Side-chain replacements in a minibinder against a MIR domain-containing protein

The target was a MIR domain-containing protein from Chytridiomycetes.

Target sequence: MKLLLFTLLGMLALSYAAEDYIIEEEFSNISCGSSIKLKHGSSGYRLHSHSIAYGSGSGQNSVTGFPNGDDPNSYFVVYEAFGDKQCRRGVPIECGGTVRLKHLETKRFLHSHLHTSPLSNQQEVSCYSDTLSDTGDNWKVVCLGSEKMWKREKEVRLQHVVTSKYLSCSKSHQFRHPIPGQLEIVFDSEFAIAGASTASADTKWTVEEGIFFGIPE

Starting binder sequence: MKIEDKEKPNIVRRNKDGSASALILNPEKFSLSDIQKILKKLPKNSSDKSMKKLAEAARKYLK

A model of the two together, with the target as the first chain:
């Protein structure tokens, strides 16, 4: 009797905790102005940047896959494509649409050029400038399913518009020491971020954590 | 009708991975500074006691 009651109470507690996980349809979209973390599908690591510049290539702020989910340096803000009119907060981003992703803490846009990436010899991905922007900041949202909008918890690829390379994260290429330009203890767990020529499992990303807006009227 | 607090989101929800997200119904009423303050106050992990405390506080606001 007591053991069965405790087991049933434990199962009820798990059921109650599951009720806290809800995606309301009105807040299911990634939208203009959302602050989001981009989670790498195969590793669970999140896109991350900080004021430490690459020691080679562009010399711009480094971008890595980061293991800790409580990282404020993993927030990126969704902006309209370079050259477009300012988008209104809450407007959903269409699949196949183009965005810029502004790193919240440093105010620099996620960027790529034909520089070689430091570990995998692919295309360098960096955070460019807090005062300038160009077409190297444009990323196309390539949805993998049949959805029409960029949705929370649905897999996408982020394709660099100018070069057609895909944002990728690689466990086999890791930063084991501070990224050049600053002293930082980086555990064996920061993964290389690069623009990859081929769409693969390493180019799949989801958004689970962030600020999501209601759909504007 | 609820009294709006510009430094609090309308709803805080637990994500599939245990982190927390903020849902904002009327984004025009929130400055970038308000949004950054919200991000700093979000619970770091759904398994800690702060998520339970936040949920209870939110229930009081929604009454």
């Amino acid at each position: 009797m007591k053991l069965l009651l405790f087991t049933l109470l434990g199962m009820l507690a798990l059921s109650y905790a599951a009720e806290d996980y809800i995606i309301e349809e009105e807040f299911s979209n990634i939208s203009c102005g959302s602050s989001i973390k981009l989670k790498h599908g195969s590793s669970g690591y999140r896109l991350h940047s900080h004021s430490i510049a690459y020691g080679s290539g562009s010399g711009q702020n480094s971008v890595t896959g980061f293991p800790n989910g409580d990282d404020p340096n993993s927030y990126f803000v969704v902006y309209e494509a370079f050259g477009d009119k300012q988008c209104r907060r809450g407007v959903p981003i269409e699949c196949g649409g183009t965005v810029r992703l502004k790193h919240l803490e440093t105010k620099r846009f996620l960027h790529s050029h034909l520089h070689t990436s430091p570990l995998s010899n692919q295309q360098e991905v960096s955070c460019y400038s807090d005062t300038l922007s160009d077409t190297g900041d444009n990323w196309k949202v390539v949805c993998l399913g049949s959805e029409k909008m960029w949705k929370r918890e649905k897999e996408v690829r982020l394709q660099h518009v100018v070069t057609s390379k895909y944002l990728s994260c690689s466990k086999s290429h890791q930063f084991r020491h501070p990224i050049p330009g600053q002293l930082e203890i980086v555990f064996d767990s920061e993964f290389a971020i690069a623009g990859a020529s081929t769409a693969s499992a390493d180019t799949k990303w989801t958004v689970e954590e962030g600020i999501f807006f209601g759909i504007p009227e | 009708m609820k009294i709006e607090d510009k430094e609090k989101p309308n709803i805080v929800r637990r994500n599939k991975d245990g982190s927390a997200s903020a849902l904002i119904l009327n984004p025009e009423k929130f400055s970038l500074s308000d949004i950054q303050k919200i991000l700093k106050k979000l619970p770091k992990n759904s398994s800690d006691k702060s998520m339970k405390k936040l949920a209870e506080a939110a229930r009081k606001y929604l009454k």

All structures were computed, and every statement about binding rests on a predicted score for the interface rather than on a measurement.

The first mutant carried K16W, in a binder loop where the lysine had rested against target Y21. It scored below the parent, the starting design. No reliable pose emerged, so the cause was uncertain, although a rigid indole may have fitted poorly where a flexible, charged chain had lain.

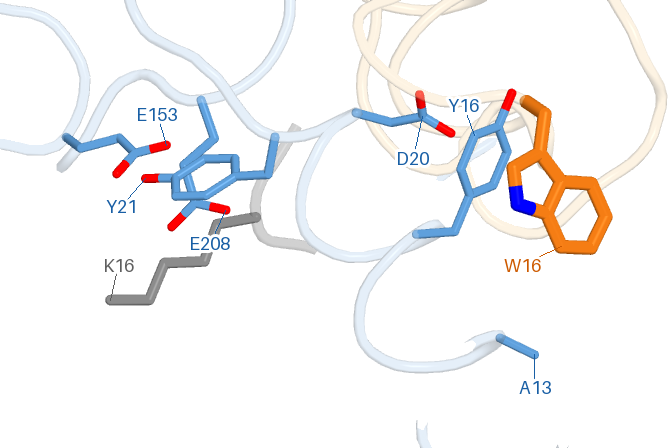
K16W laid onto the parent's pose near target D20, Y21 and E208, with the old side chain gray, the new one orange and target residues blue. In every panel, a dashed line is a polar contact in that particular model; the text counts only contacts that most of the models share.

A20R and S21W were made together in the binder's second strand. A20 had only grazed target E209, whereas S21 had hydrogen-bonded to the backbone of target E208 and G210 and lain against F212. Predicted affinity fell. The mutant could not be placed with confidence; losing the serine hydroxyl and crowding the strand were plausible causes, but neither replacement was tested alone.

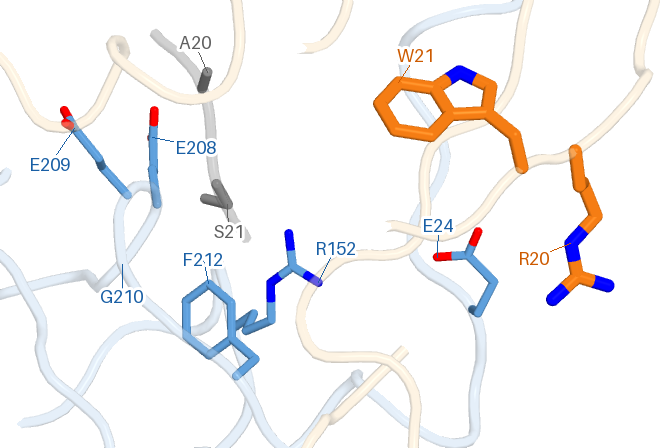
S21W and A20R laid onto the parent's pose beside target E208, E209, G210 and F212.

The next mutant combined K16I, at the contact with target Y21, with I24Y. Binder I24 had packed against target I211 and F213 while its backbone paired with F212 and G214. The result was a predicted loss, again without a dependable pose. Tyrosine may have been too large for that hydrophobic contact, or the lysine may have been missed.

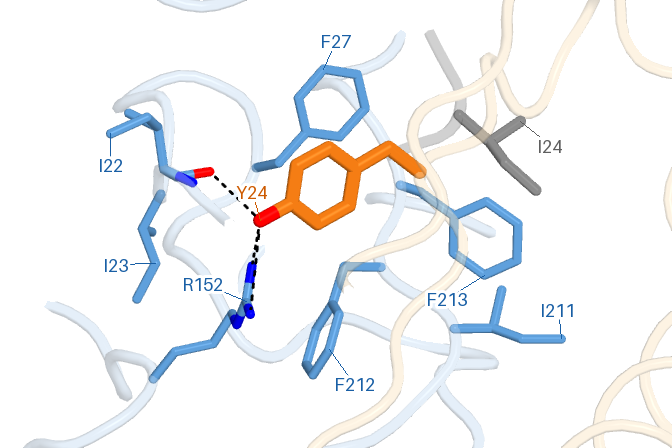
I24Y among target F27, I211, F212 and F213.

L42P replaced a loop leucine that had scarcely reached target Y75. This mutant was inferior by the score and gave no trustworthy model of the complex. So faint a contact explained little, and proline may instead have constrained the binder's loop.

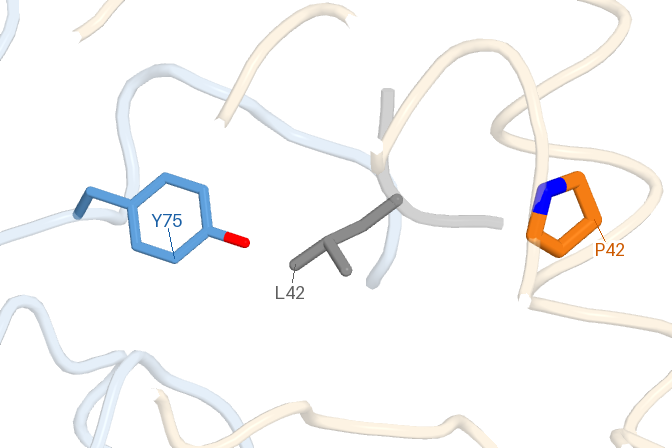
L42P laid onto the parent's pose near target Y75.

In the first strand, R14K replaced an arginine that had packed against target D20 and formed a salt bridge with it. The mutant scored below the parent. Its pose was uncertain, but since the charge was retained, the reach or the broad hydrogen-bonding face of arginine may have mattered.

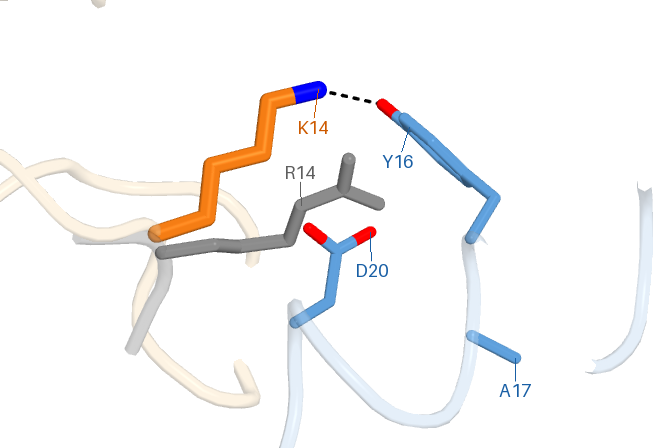
R14K near target Y16, A17 and D20.

A58L enlarged a residue of the second helix that had made no lasting contact with the target. Predicted affinity rose, and this mutant became the parent. L58 packed against target I211 and the pose shifted: binder A22 also reached I211, and P27 met target G90 and G214. Binder I24 and I35 left I211, and Q36 left target L104. Leucine probably covered a hydrophobic surface that alanine had been too short to reach.

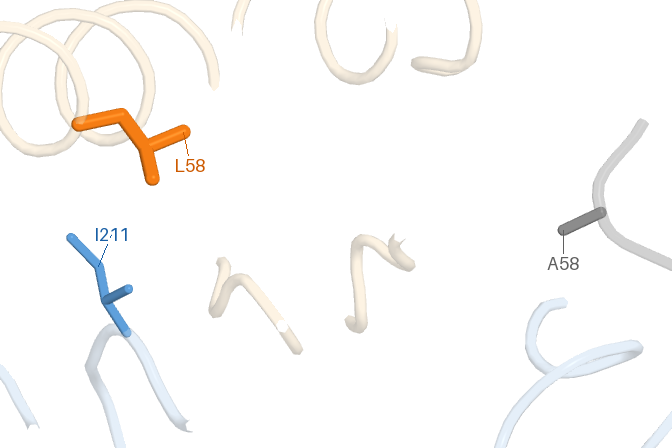
A58L beside target I211, with the old binder laid onto the new pose.

R13F replaced the first-strand arginine that had formed a salt bridge with target E24. A large predicted loss followed. No confident placement was found, and the likely reason was that phenylalanine offered the glutamate neither charge nor hydrogen bonds.

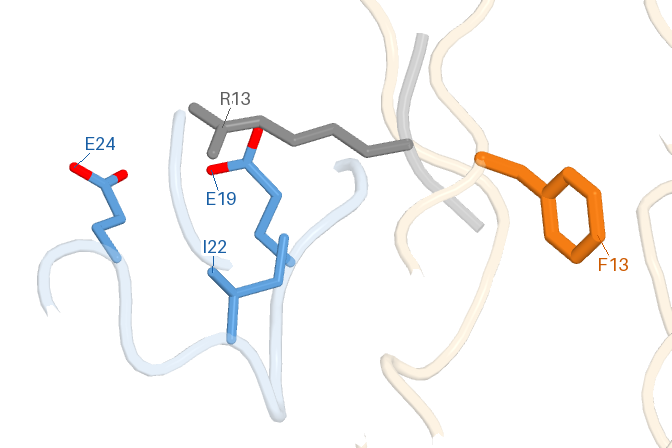
R13F laid onto the parent's pose near target E19, I22 and E24.

I11P altered a residue of the same strand that had no persistent target contact. The mutant was inferior to the parent by the score. P11 likewise made no stable contact, while binder N15 gained a hydrogen bond to the backbone of target E208 and I24 regained target I211. These contacts did not explain the result; proline, which lacks a backbone NH, may have disturbed the strand.

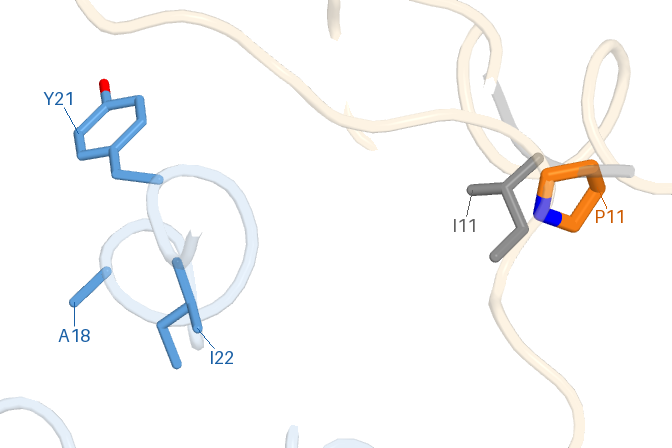
I11P near target A18, Y21 and I22.

L25S and P27Y changed the loop after the second strand. L25 had packed against target F27, and binder P27 had nestled among target R89, G90, F213, G214 and P216. Predicted affinity fell. S25 only brushed F27, Y27 kept only P216, and binder E28 lost its own contact with P216. Both positions had given up packing, so either could have been responsible.

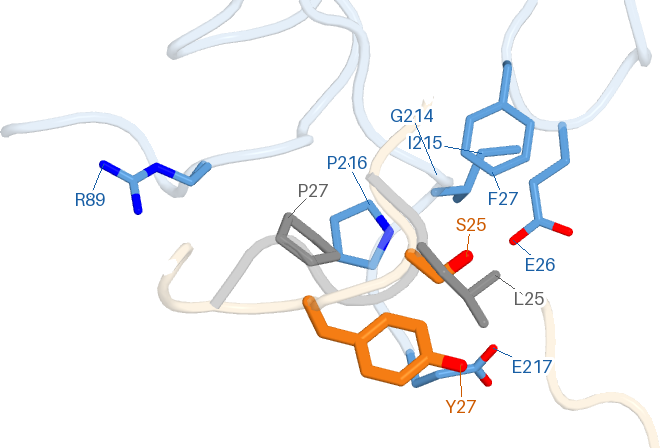
P27Y and L25S near target F27, R89, G214 and P216.

L23V shortened a second-strand residue that had touched target F27 and F212, and the accompanying K53S replaced a second-helix lysine lying against target D70 and P72. The pair scored above the parent and was carried forward with A58L. V23 retained only F27, while S53 stayed against D70 and hydrogen-bonded to target K37 and Y75. Binder E56 reached target P72, F30 packed against target R89 and N15 bonded to the backbone of target E208, although A22 left target I211. A small hydroxyl may have suited the neighborhood of K37 better than another positive charge, but the two replacements were never separated.

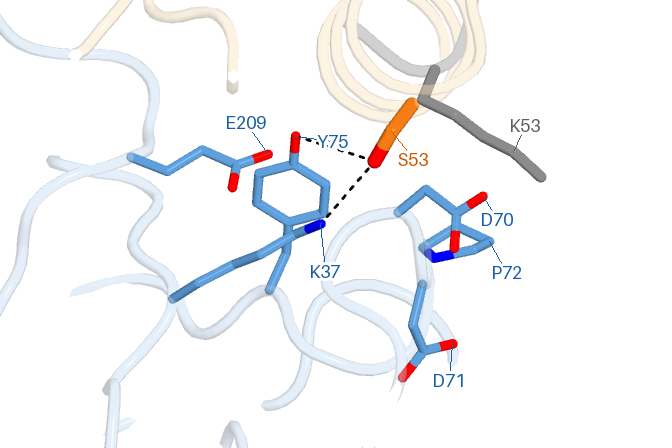
K53S among target K37, D70, P72 and Y75.

On this parent, R13F was paired with Q36D. R13 had lain against target Y21 and bridged to E24, whereas Q36, in the first helix, had no regular partner on the target. The mutant scored far below the parent. F13 barely reached Y21, and D36 made no lasting contact. Binder L54 gained target I211, but S53, E28 and Y61 lost target Y75, P216 and S35, respectively. Given the earlier result for R13F alone, the missing salt bridge was the likeliest cause.

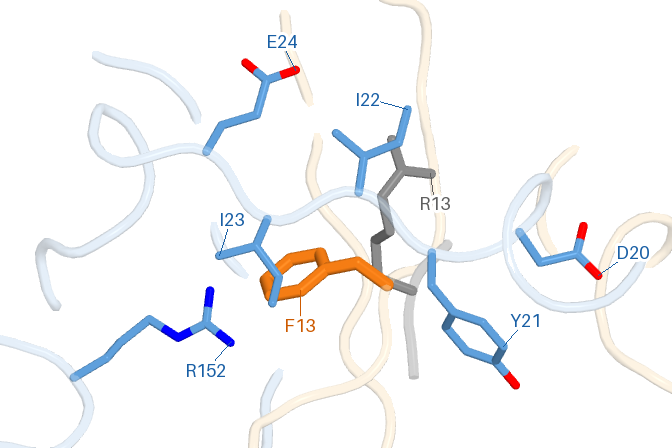
R13F near target Y21, E24 and R152.

F30H replaced a loop phenylalanine that had packed against target R89 and F213. Predicted affinity fell sharply. H30 held neither contact, which suggested that a smaller, polar ring was a poor partner for an aromatic neighbor and an arginine side chain.

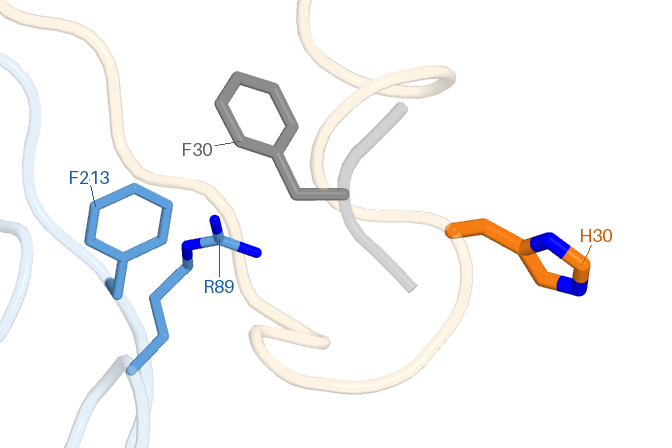
F30H beside target R89 and F213.

F30Y, at the same contact with target R89 and F213, was then combined with A22I. The backbone of A22 had paired with target G210 and F212. This mutant was far inferior by the score. I22 preserved the pairing, but Y30 had no steady contact, and binder N15, P27 and S53 lost target R152, G90 and K37, respectively. The pattern pointed toward position 30 without establishing it.

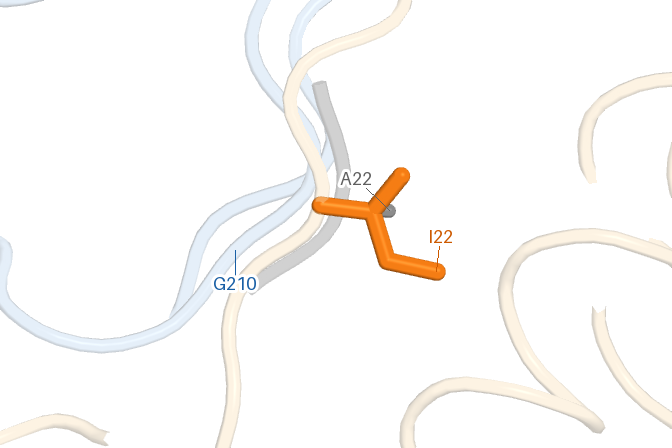
A22I beside target G210, with the old binder laid onto the new pose.

F30Y was next made alone, adding only a hydroxyl to the ring that had met target R89 and F213. It produced a large predicted loss. Y30 again lost both partners, and the hydrogen bonds from binder P27 to target R89 and from S53 to target Y75 disappeared; new backbone bonds from K52 and S53 to target D70 evidently did not compensate. Together with F30H, this implied that the site favored a wholly nonpolar ring.

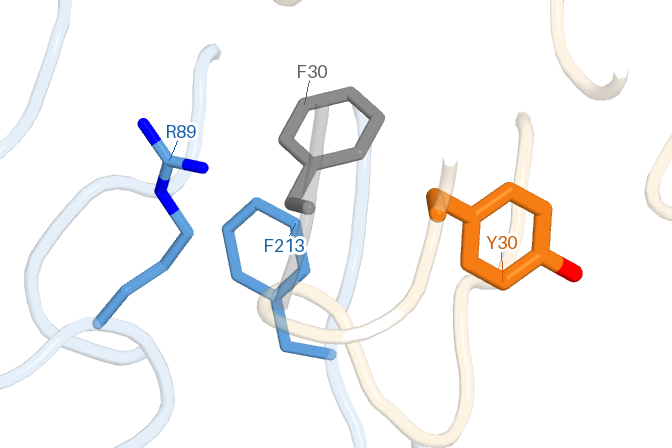
F30Y beside target R89 and F213.

A22I was also made alone, at the residue paired with target G210 and F212. Predicted affinity was essentially unchanged, and the parent was retained. I22 kept the backbone bonds and added packing against target I211; binder V23 gained target F213, while F30 lost target R89. Position 22 thus seemed to act mainly through its backbone, and F30Y sufficed to account for the double mutant.

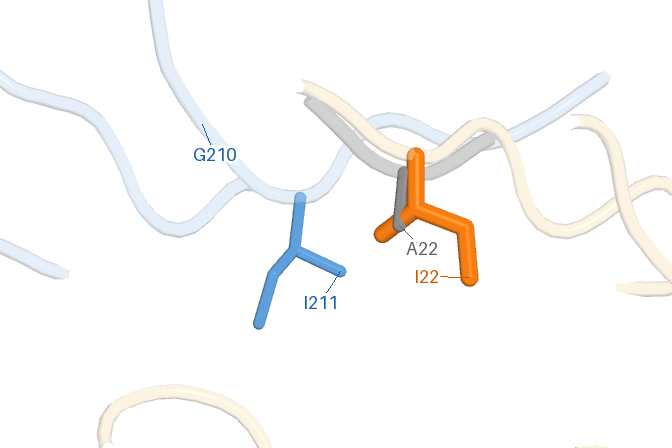
A22I beside target G210 and I211.

A22M, at that strand pairing, was combined with D17H. Binder D17, in the loop between the strands, had formed salt bridges with target K39 and R46 despite the nearby like charge of E208. The mutant scored far below the parent. H17 only skimmed target Y21, K39 and E208. M22 kept the pairing and reached target I211, as did binder I24, L54 and Y61, but N15 lost target R152 and F30 lost both its partners. Because isoleucine had been tolerated at position 22, the loss of the carboxylate was the more probable cause, although methionine was not tested alone.

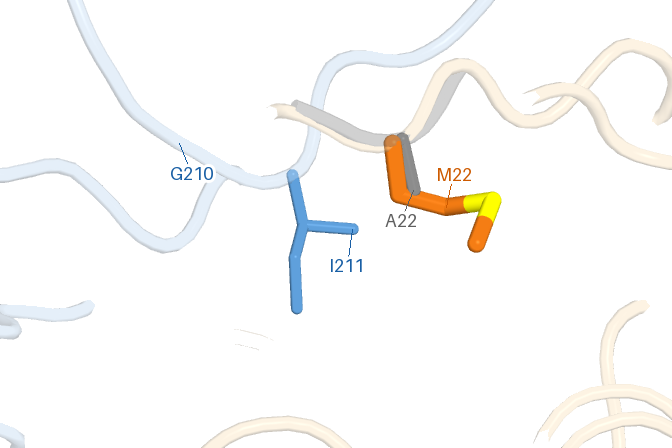
A22M beside target G210 and I211.

A20M lengthened a second-strand residue that had lightly touched target E209 and G210. The mutant scored about level with the parent, which was kept. M20 made the same marginal contacts, probably because its side chain pointed away from the target.

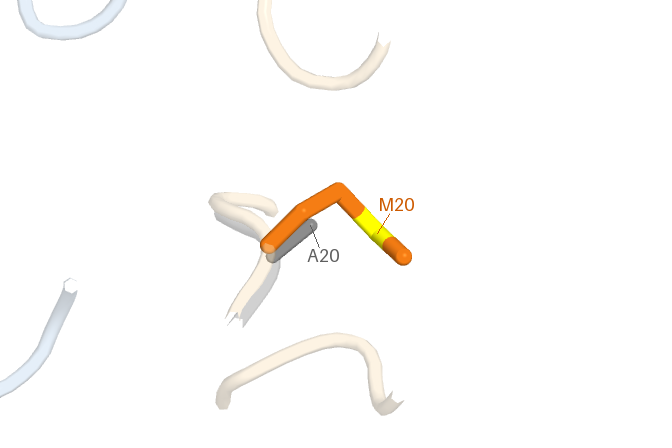
A20M, with no target residue close enough to be drawn.

The best design therefore carried L23V, K53S and A58L. It scored far above the starting design, and its interface was predicted with confidence.

Final binder sequence: MKIEDKEKPNIVRRNKDGSASAVILNPEKFSLSDIQKILKKLPKNSSDKSMKSLAEALRKYLK

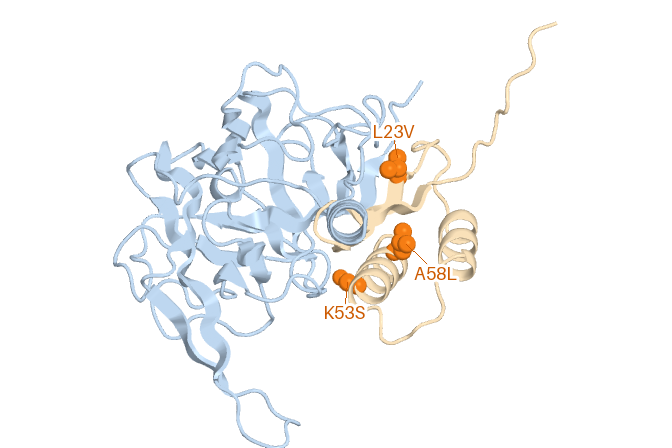
The final complex, with the target pale blue, the binder pale orange and the side chains that differ from the start as orange spheres.

The predictions favored a binder whose second strand paired with target G210, F212 and G214 through the backbone of positions 22 and 24, supported by the hydrogen bonds of S21. Around this pairing they favored nonpolar side chains: leucine at 58 against target I211, phenylalanine at 30 against R89 and F213, and, on evidence from double mutants, the retention of I24, L25 and P27. The preferred polar residues were arginine at 13 for target E24 and, less certainly, arginine at 14 for D20, aspartate at 17 for K39 and R46, and serine at 53 for K37 and Y75, the last introduced together with valine at 23.

Methionine at 20 and isoleucine at 22 were tolerated without a predicted gain. The predictions disfavored proline at 11 and 42, tryptophan at 16 and, in combination with other replacements, large aromatics at 21, 24 and 27. The largest predicted losses accompanied a polar ring at position 30 or the removal of the charge at 13 or 17.